# Tuning a nanobody against a DDE-type integrase

The surface this nanobody covers is a patch of beta strands and adjoining loops, with exposed backbone, nonpolar side chains and a scattering of charges. It belongs to a DDE-type integrase/transposase/recombinase from Bacteroidota, and the sequence here may be one domain of that protein.

Target: MDIERPDSVWVSDITYVGTRTNPSYLALVTDAYSKKIVGYNVSTSLSVDGSLKALKMALNNRKQRQYPLIHHSDRGLQYCSNDYQKLLNDNDITPSRTPTKIQ

Starting nanobody: EVQLVESGGGLVEAGGSLRLSCVASGLTSNLLFMAWFRQVPGQEREFVSHIIPINNEAYYADSVKGRFTISRDNAKNAMYLQMNELKPDDTAVYYCAAPSRSVPRATYAREYDFWGQGTQVTVSS

Folding the sequences together gives this model.
Amino acid sequence: MDIERPDSVWVSDITYVGTRTNPSYLALVTDAYSKKIVGYNVSTSLSVDGSLKALKMALNNRKQRQYPLIHHSDRGLQYCSNDYQKLLNDNDITPSRTPTKIQ
Amino acid sequence: EVQLVESGGGLVEAGGSLRLSCVASGLTSNLLFMAWFRQVPGQEREFVSHIIPINNEAYYADSVKGRFTISRDNAKNAMYLQMNELKPDDTAVYYCAAPSRSVPRATYAREYDFWGQGTQVTVSS
Repeated sequence: MDIERPDSVWVSDITYVGTRTNPSYLALVTDAYSKKIVGYNVSTSLSVDGSLKALKMALNNRKQRQYPLIHHSDRGLQYCSNDYQKLLNDNDITPSRTPTKIQ
Repeated sequence: EVQLVESGGGLVEAGGSLRLSCVASGLTSNLLFMAWFRQVPGQEREFVSHIIPINNEAYYADSVKGRFTISRDNAKNAMYLQMNELKPDDTAVYYCAAPSRSVPRATYAREYDFWGQGTQVTVSS
């Protein structure tokens, strides 16, 4: 799929940015076209709440709703949660997730 | 293409200070993290410190916490490591690193795609 403009595809992921004695997680929402971070949250735990805060920040920064927006992520618990999916649905954002792989 | 250049290494007596610099060029404005690693010959690269550019939060290996301070200058695309209270065990080649994409763990050297040539720090006792 060709990404031709901002707010067409968002990619979310979580990075462990802490250390063993100082745990910290960075949830990101990145615009695939502009490569800009449109939402983020830093938290001491790996909870859905951090991912929701990052998504809410991205929604507040959203500049247009005229064209379809796809949200892409892995199949982590945060992105498959009911609360996360409801927030996407309430904002007319189509979810896309990495296919399940057999390792 | 992204290039990273370290400077500021040298020889210093134990208890002394050094300030390392890393200047990035060839950026497309997508560096998510910048980090310092160090390496003693015959050993794997060890995490020292990283900083999150979006909010400037800094993280340190336990062995340097309280003695080293990482910082960024966004206008110059530069990252700095202020090293105080240096110990002989801090002797190593110090590398600046950055990933091309977001990574699962910011403290793992294997997650980083762009590396400088390194700058030697030698701490005499």

All structures and all shifts in binding described here come from computation, not measurement. Residues are numbered sequentially along each chain, without an antibody numbering scheme. Every change is in the nanobody, whose binding loops are CDR1, CDR2 and CDR3, and target residues are always identified as such.

## Pro104 to Lys

Problem: What happens when Pro104 in CDR3 becomes a flexible, positively charged Lys?

Solution: The variant comes out ahead of the starting design in the prediction and becomes the running best. Lys keeps the backbone hydrogen bond that Pro makes with target Tyr16. Next door, Val103 gains packing against target Thr15, while Asp62 loses its packing against target Thr21. Removing the proline ring may let the loop settle more closely against the strand.

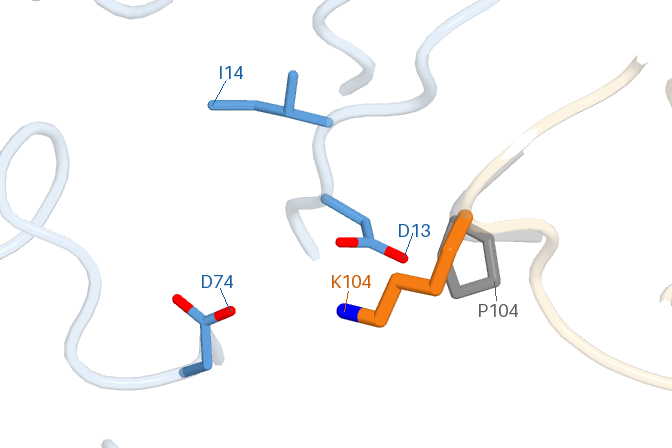
Pro104 to Lys, with the old side chain in gray, the new one in orange, and target Asp13, Ile14 and Asp74 in blue. These views use one predicted model apiece and draw its polar contacts as dashes; a bond that most other predictions lack is treated as absent in the text.

## Phe33 to Leu

Problem: How does changing Phe33 to Leu, a smaller nonpolar residue, play out in CDR1?

Solution: The prediction puts it level with the running best, so Phe stays. The ring rests against target Thr15, Val17 and Leu26, whereas Leu only grazes the first two. New packing elsewhere, Glu57 against target Val42 and Ser102 against target Asp13, may make up the difference.

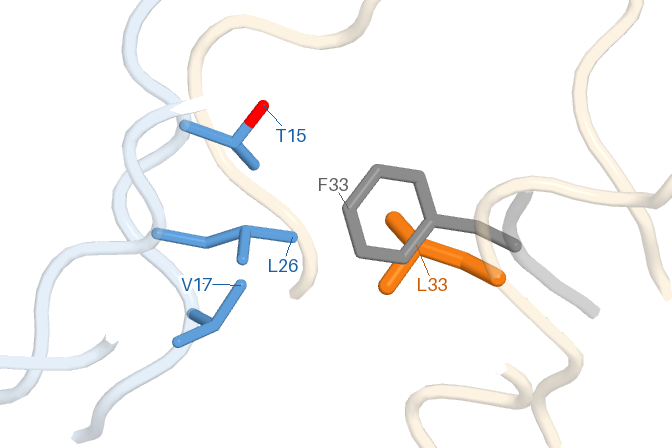
Phe33 to Leu, with target Thr15, Val17 and Leu26.

## Arg105 to Ser

Problem: What follows from shortening Arg105 to Ser in CDR3?

Solution: This variant comes out behind in the prediction and is dropped. Both side chains lie against target Tyr16, but Val103 loses its packing with target Thr15, even as Asp62 regains its own with target Thr21. A larger residue may cover the tyrosine ring better and help support the loop.

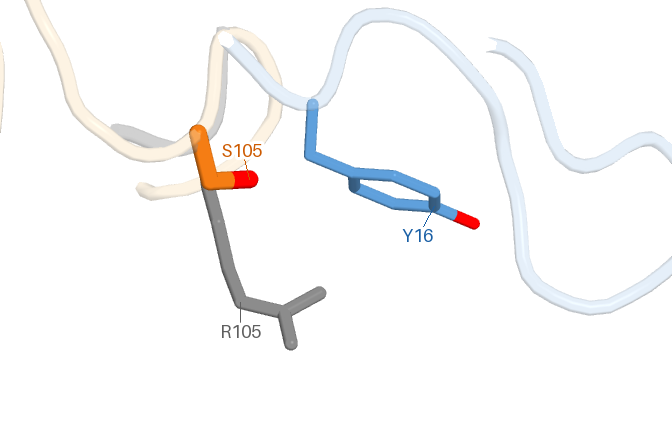
Arg105 to Ser beside target Tyr16.

## Glu57 to Arg

Problem: Does reversing a CDR2 charge, Glu57 to Arg, make a difference?

Solution: The two designs come out about even in the prediction, and Glu remains. Arg leans on target Val42, which Glu hardly reaches. Valine offers no partner for either charge, which may be why the closer contact counts for little.

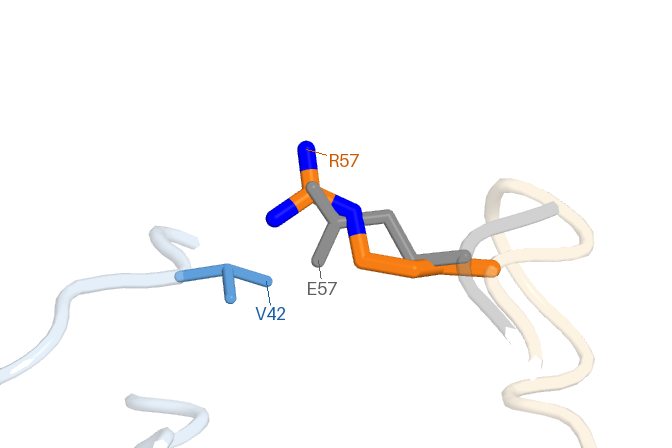
Glu57 to Arg, with target Val42.

## Thr107 to Asn

Problem: What comes of Thr107 to Asn, an exchange of polar residues in CDR3?

Solution: It ties in the prediction and is not kept. Thr skims target Gly18 and Thr19, and Asn adds only a faint touch on target Tyr16. Lys104 gains a salt bridge with target Asp74, without evident benefit.

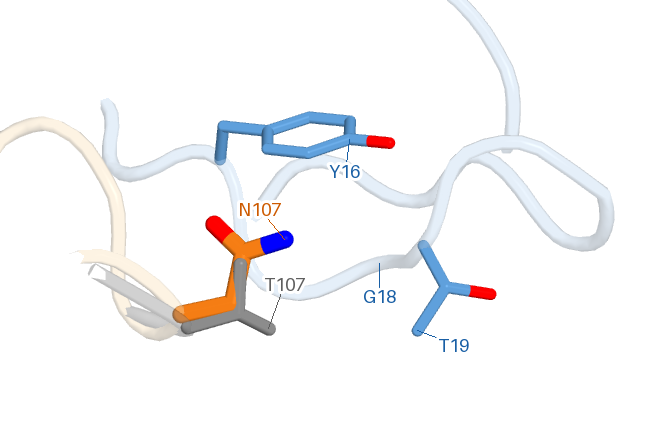
Thr107 to Asn, with target Tyr16, Gly18 and Thr19.

## Arg105 to His

Problem: How does the design respond to Arg105 to His, which puts a ring at this CDR3 position?

Solution: His comes out level in the prediction, so Arg stays. Either residue sits against target Tyr16, and the salt bridge from Lys104 to target Asp74 appears again. Since His is usually neutral, the contrast with Ser suggests that size matters more here than charge.

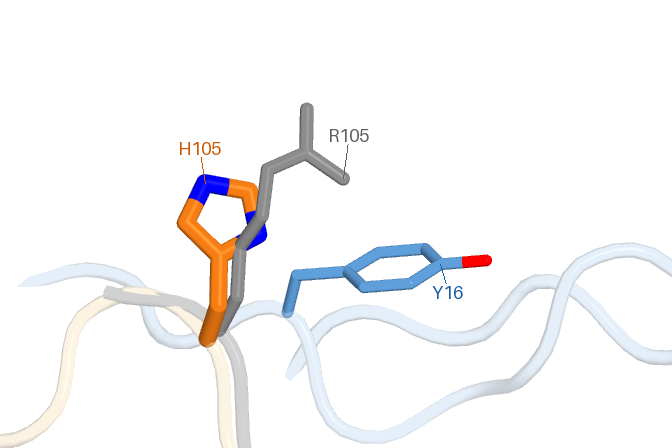
Arg105 to His beside target Tyr16.

## Ile52 to Val and Ser102 to Phe

Problem: What is the joint effect of Ile52 to Val in CDR2 and Ser102 to Phe in CDR3?

Solution: The pair finishes neither ahead nor behind in the prediction, and neither change is kept. Val, one carbon smaller, preserves Ile's contact with target Val17. Phe spreads over target Asp13, Ile14 and Thr15, where Ser only brushes the aspartate. The changes could each be neutral, or they could cancel.

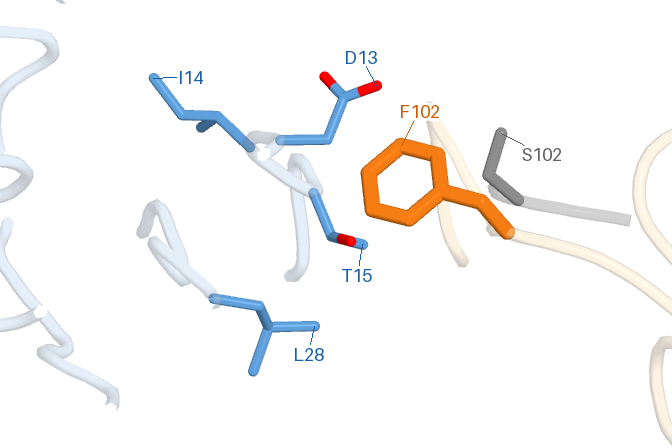
Ser102 to Phe, with target Asp13, Ile14, Thr15 and Leu28.

## Ser29 to Asp

Problem: What does Ser29 to Asp, a new negative charge in CDR1, do?

Solution: The prediction is essentially unchanged, and Ser stays. Ser lightly touches target Ser34 and Lys35. Asp could in principle pair with that lysine, but it finds no lasting contact, suggesting that this position lies at the fringe of the interface.

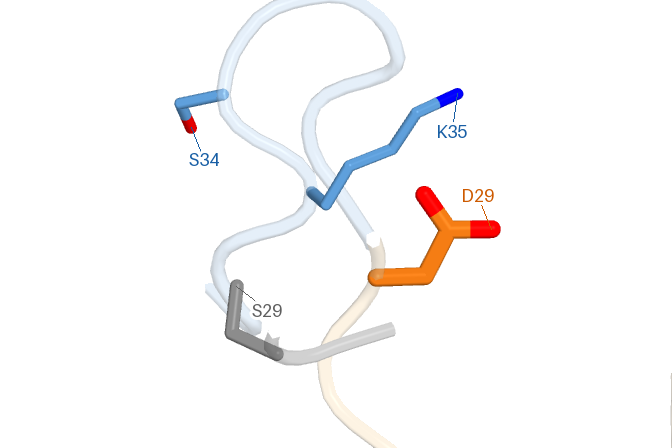
Ser29 to Asp, with target Ser34 and Lys35.

## Tyr59 to Ser

Problem: In CDR2, Tyr59 to Ser keeps a hydroxyl and removes the ring. How does it fare?

Solution: It comes out far behind in the prediction and is discarded. Tyr lies across target Val17, Gly18 and Ser24 and hydrogen-bonds to that serine. With Ser59, the nanobody cannot be placed reliably on the target. A plausible reason is that so small and polar a residue leaves this surface uncovered.

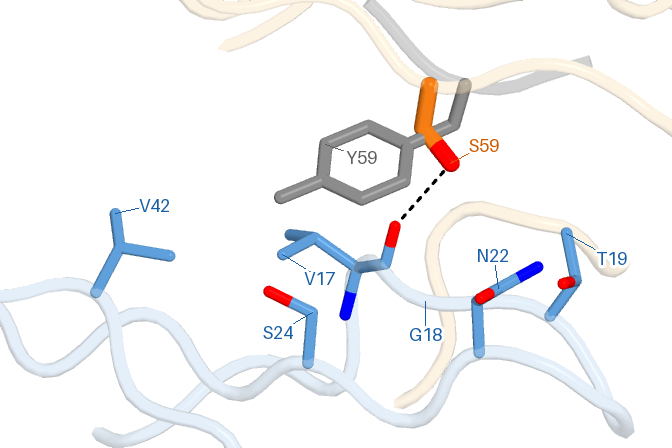
Tyr59 to Ser, with target residues including Val17, Gly18 and Ser24.

## Leu32 to Val and Ser102 to Asn

Problem: Where do Leu32 to Val in CDR1 and Ser102 to Asn in CDR3 leave the design?

Solution: Together they come out level in the prediction, and the running best stands. Leu reaches target Leu28 and Ile37, while the shorter Val makes no consistent contact. Asn, like Ser, scarcely meets target Asp13. The contacts do not explain why the lost packing is tolerated.

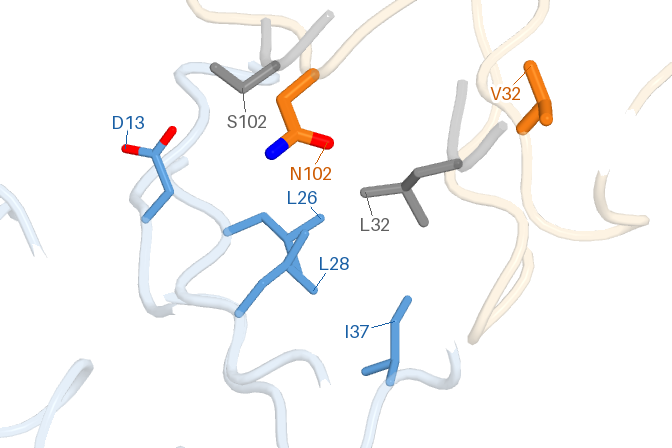
Leu32 to Val and Ser102 to Asn, with target Asp13, Leu26, Leu28 and Ile37.

## Tyr59 to Val

Problem: What about Tyr59 to Val, which places a branched, nonpolar residue in CDR2?

Solution: Val comes out even with Tyr in the prediction, and Tyr is retained. Of Tyr's contacts, only target Gly18 remains, and the hydrogen bond to target Ser24 is gone. Elsewhere, Asp62 gains packing with target Thr21 and Phe33 loses it with target Leu26. Set beside the Ser variant, this suggests that some nonpolar bulk matters more than the hydroxyl.

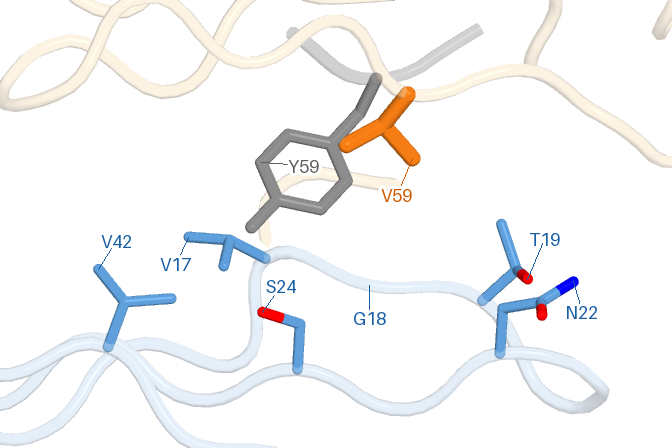
Tyr59 to Val, with target residues including Val17, Gly18 and Ser24.

## Ala106 to Gly

Problem: What happens when Ala106 to Gly removes a methyl group from CDR3?

Solution: The variant falls far behind in the prediction, so Ala stays. Ala forms a backbone-to-backbone hydrogen bond with target Tyr16 and nestles against target Val17. With Gly, no dependable bound arrangement emerges. Gly could make the same hydrogen bond, so the likely costs are the missing methyl contact and a floppier backbone.

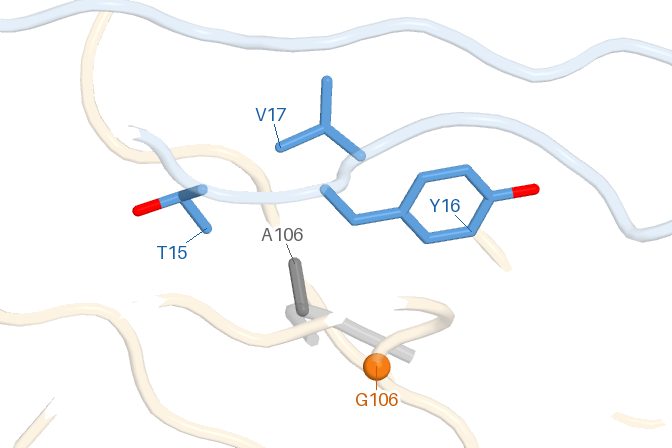
Ala106 to Gly, with target Thr15, Tyr16 and Val17.

## Asn55 to Val and Val103 to Pro

Problem: How do Asn55 to Val in CDR2 and Val103 to Pro in CDR3 fare together?

Solution: The pair comes out ahead in the prediction, and both join Lys104 in the running best. Val55 settles against target Tyr40 and Val42, largely nonpolar residues that Asn only grazes. Pro103 keeps the packing and backbone hydrogen bond with target Thr15, and may stiffen the loop.

Elsewhere, Tyr59 reaches target Asn22, the framework residue Asp62 forms a salt bridge with target Arg20, and Phe33 loses its packing with target Val17. Neither change is tested alone, so the credit cannot be divided.

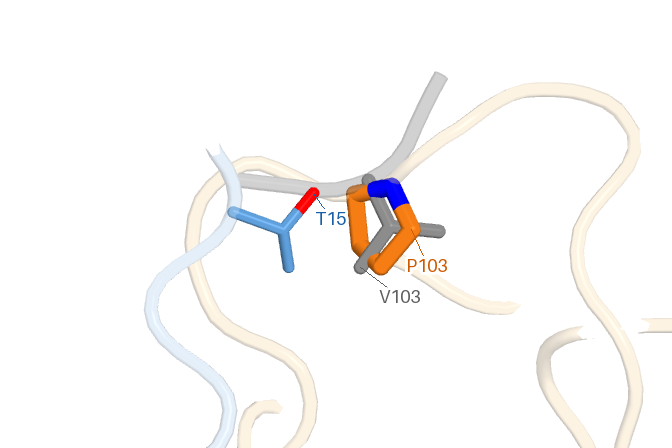
Val103 to Pro beside target Thr15.

## Val55 to Phe

Problem: What does enlarging Val55 to Phe do in CDR2?

Solution: In the prediction, Phe comes out behind the new running best, and Val is kept. The ring adds target Leu26 to the existing contacts with target Tyr40 and Val42, but Tyr59 loses its packing with target Asn22. The added bulk may nudge CDR2 out of position, so touching more residues need not mean fitting better.

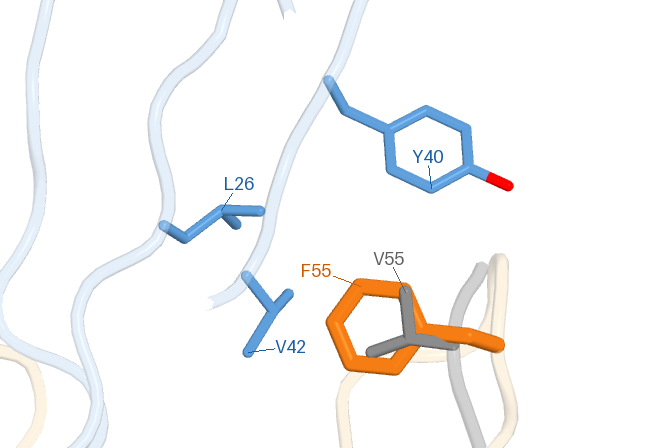
Val55 to Phe, with target Leu26, Tyr40 and Val42.

## Phe33 to Trp

Problem: How does Phe33 to Trp, a larger aromatic residue in CDR1, compare?

Solution: Trp lands behind in the prediction and is set aside. In the running best, Phe meets target Thr15, Leu26 and Leu28, and Trp trades the last for target Val17. Leu32 also loses target Leu28, and the salt bridge from Asp62 to target Arg20 disappears. Given the earlier tie with Leu, this site seems to accept shrinking more readily than growth.

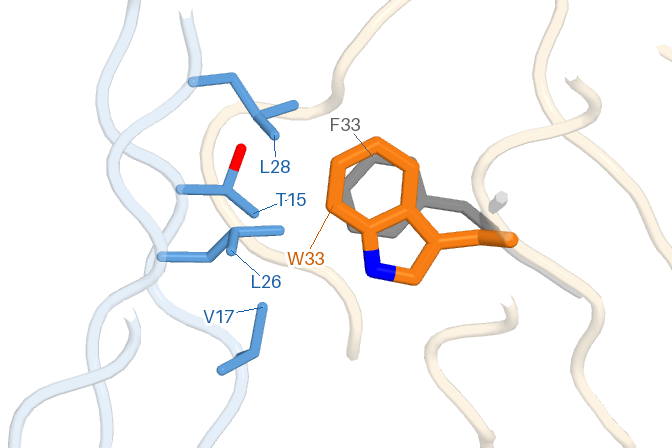
Phe33 to Trp, with target Thr15, Val17, Leu26 and Leu28.

## Tyr59 to Val alongside Val55 and Pro103

Problem: What does Tyr59 to Val do now that Val55 and Pro103 are in place?

Solution: Once more it comes out level in the prediction, and Tyr stays. Val holds on to target Gly18 but gives up target Val17, Asn22 and Ser24. Pro53 gains contact with target Leu26, while Leu32 loses target Leu28 and Asp62 loses its salt bridge with target Arg20. A modest nonpolar side chain again appears sufficient.

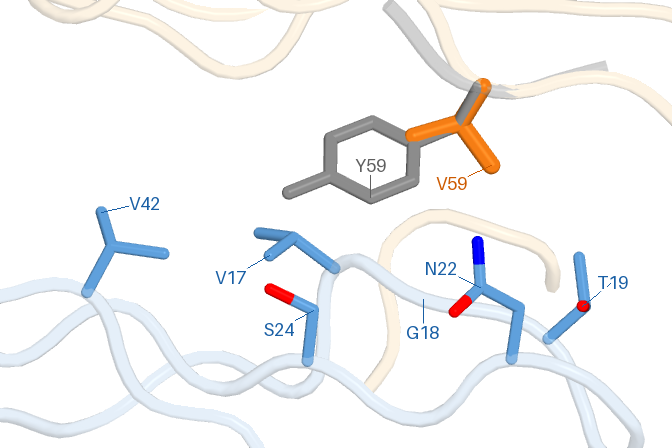
Tyr59 to Val, with target residues including Val17, Gly18, Asn22 and Ser24.

## Arg105 to Ser and Thr107 to Leu

Problem: What results from combining Arg105 to Ser with Thr107 to Leu in CDR3?

Solution: The combination comes out behind in the prediction, and neither change is carried forward. Leu presses against target Gly18 and Thr19, which Thr only skims, and Ser still meets target Tyr16. However, Tyr59 loses target Asn22, and Asp62 no longer pairs with target Arg20. Ser105 is the likelier cause, having fallen behind on its own earlier, though Leu's separate effect is unknown.

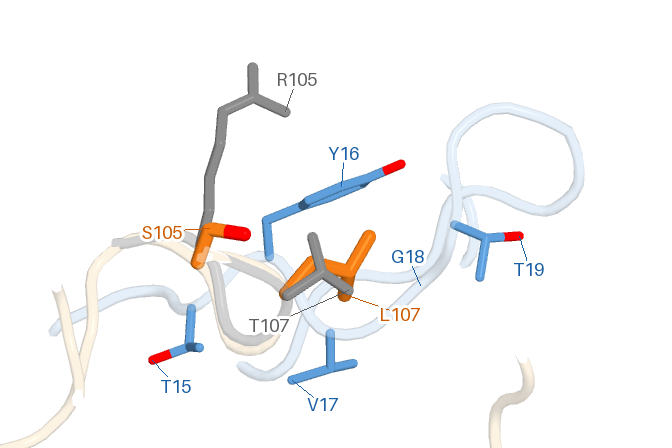
Thr107 to Leu and Arg105 to Ser, with target Thr15 through Thr19.

## His50 to Tyr

Problem: What is the effect of His50 to Tyr, one ring for another in CDR2?

Solution: The prediction puts this variant far behind, so His remains. His both rests against target Val17 and hydrogen-bonds to its backbone. With Tyr, the nanobody's placement becomes too uncertain to read contacts from. The longer side chain probably cannot reproduce that hydrogen bond in the space available.

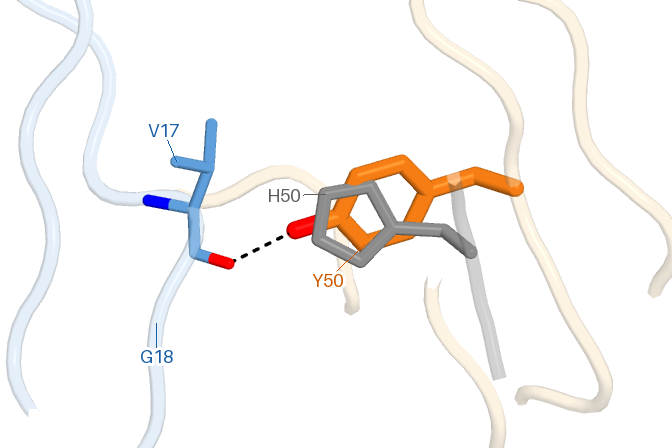
His50 to Tyr, with target Val17 and Gly18.

## Ser102 to Lys

Problem: How does Ser102 to Lys, another positive charge in CDR3, turn out?

Solution: It comes out level in the prediction and is not adopted. Ser makes only glancing contact with target Asp13, Thr15 and Leu28. Lys forms a salt bridge with target Asp13, lies against target Leu28 and hydrogen-bonds to target Thr30, and Asp62 gains packing with target Thr21. Losses may offset these gains: Tyr59 leaves target Asn22, Asp62 parts from target Arg20, and Pro103 stops packing against target Thr15.

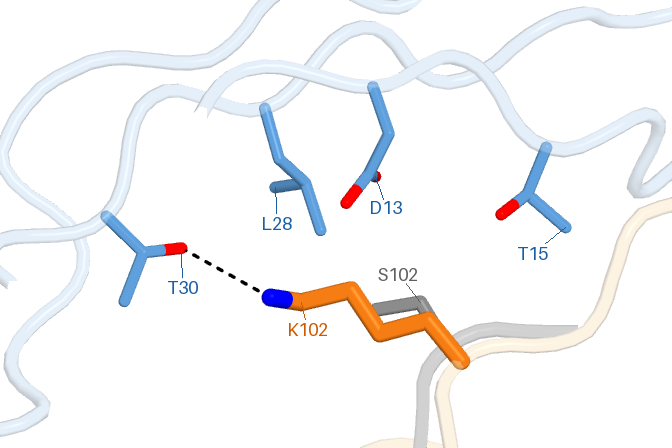
Ser102 to Lys, with target Asp13, Thr15, Leu28 and Thr30.

## The final design: Asn55 to Val, Val103 to Pro and Pro104 to Lys

The best design overall carries these three changes and comes out far ahead of the start in the prediction. Its modelled interface is moderately certain, and whether it really binds is unknown.

Final nanobody: EVQLVESGGGLVEAGGSLRLSCVASGLTSNLLFMAWFRQVPGQEREFVSHIIPIVNEAYYADSVKGRFTISRDNAKNAMYLQMNELKPDDTAVYYCAAPSRSPKRATYAREYDFWGQGTQVTVSS

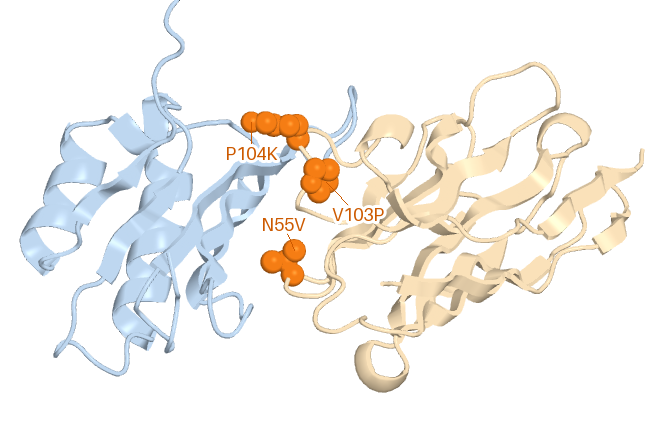
The final complex, with the target in pale blue, the nanobody in pale orange and the side chains that differ from the start as orange spheres.

## What this target wants from a binder

The predictions favor a binder anchored on target Thr15, Tyr16 and Val17. CDR3 follows this stretch with backbone hydrogen bonds from Pro103, Lys104 and Ala106. Lys is preferred to Pro at 104, and position 105 does best with a sizeable residue, Arg or His, against target Tyr16.

In CDR2, they favor His50 bonded to the backbone of target Val17, and nonpolar bulk, Tyr or Val, at position 59 over target Gly18. A compact Val55 against target Tyr40 and Val42 is favored in combination with Pro103. In CDR1, Phe or Leu suits position 33.

The changes most damaging to predicted binding are Tyr at 50, Ser at 59 and Gly at 106. Also avoid Ser at 105 and the larger rings of Trp at 33 and Phe at 55. Binder positions 29, 32, 52, 57, 102 and 107 tolerate some variation, but the extra contacts made at 57, 102 and 107 bring no predicted gain in these variants.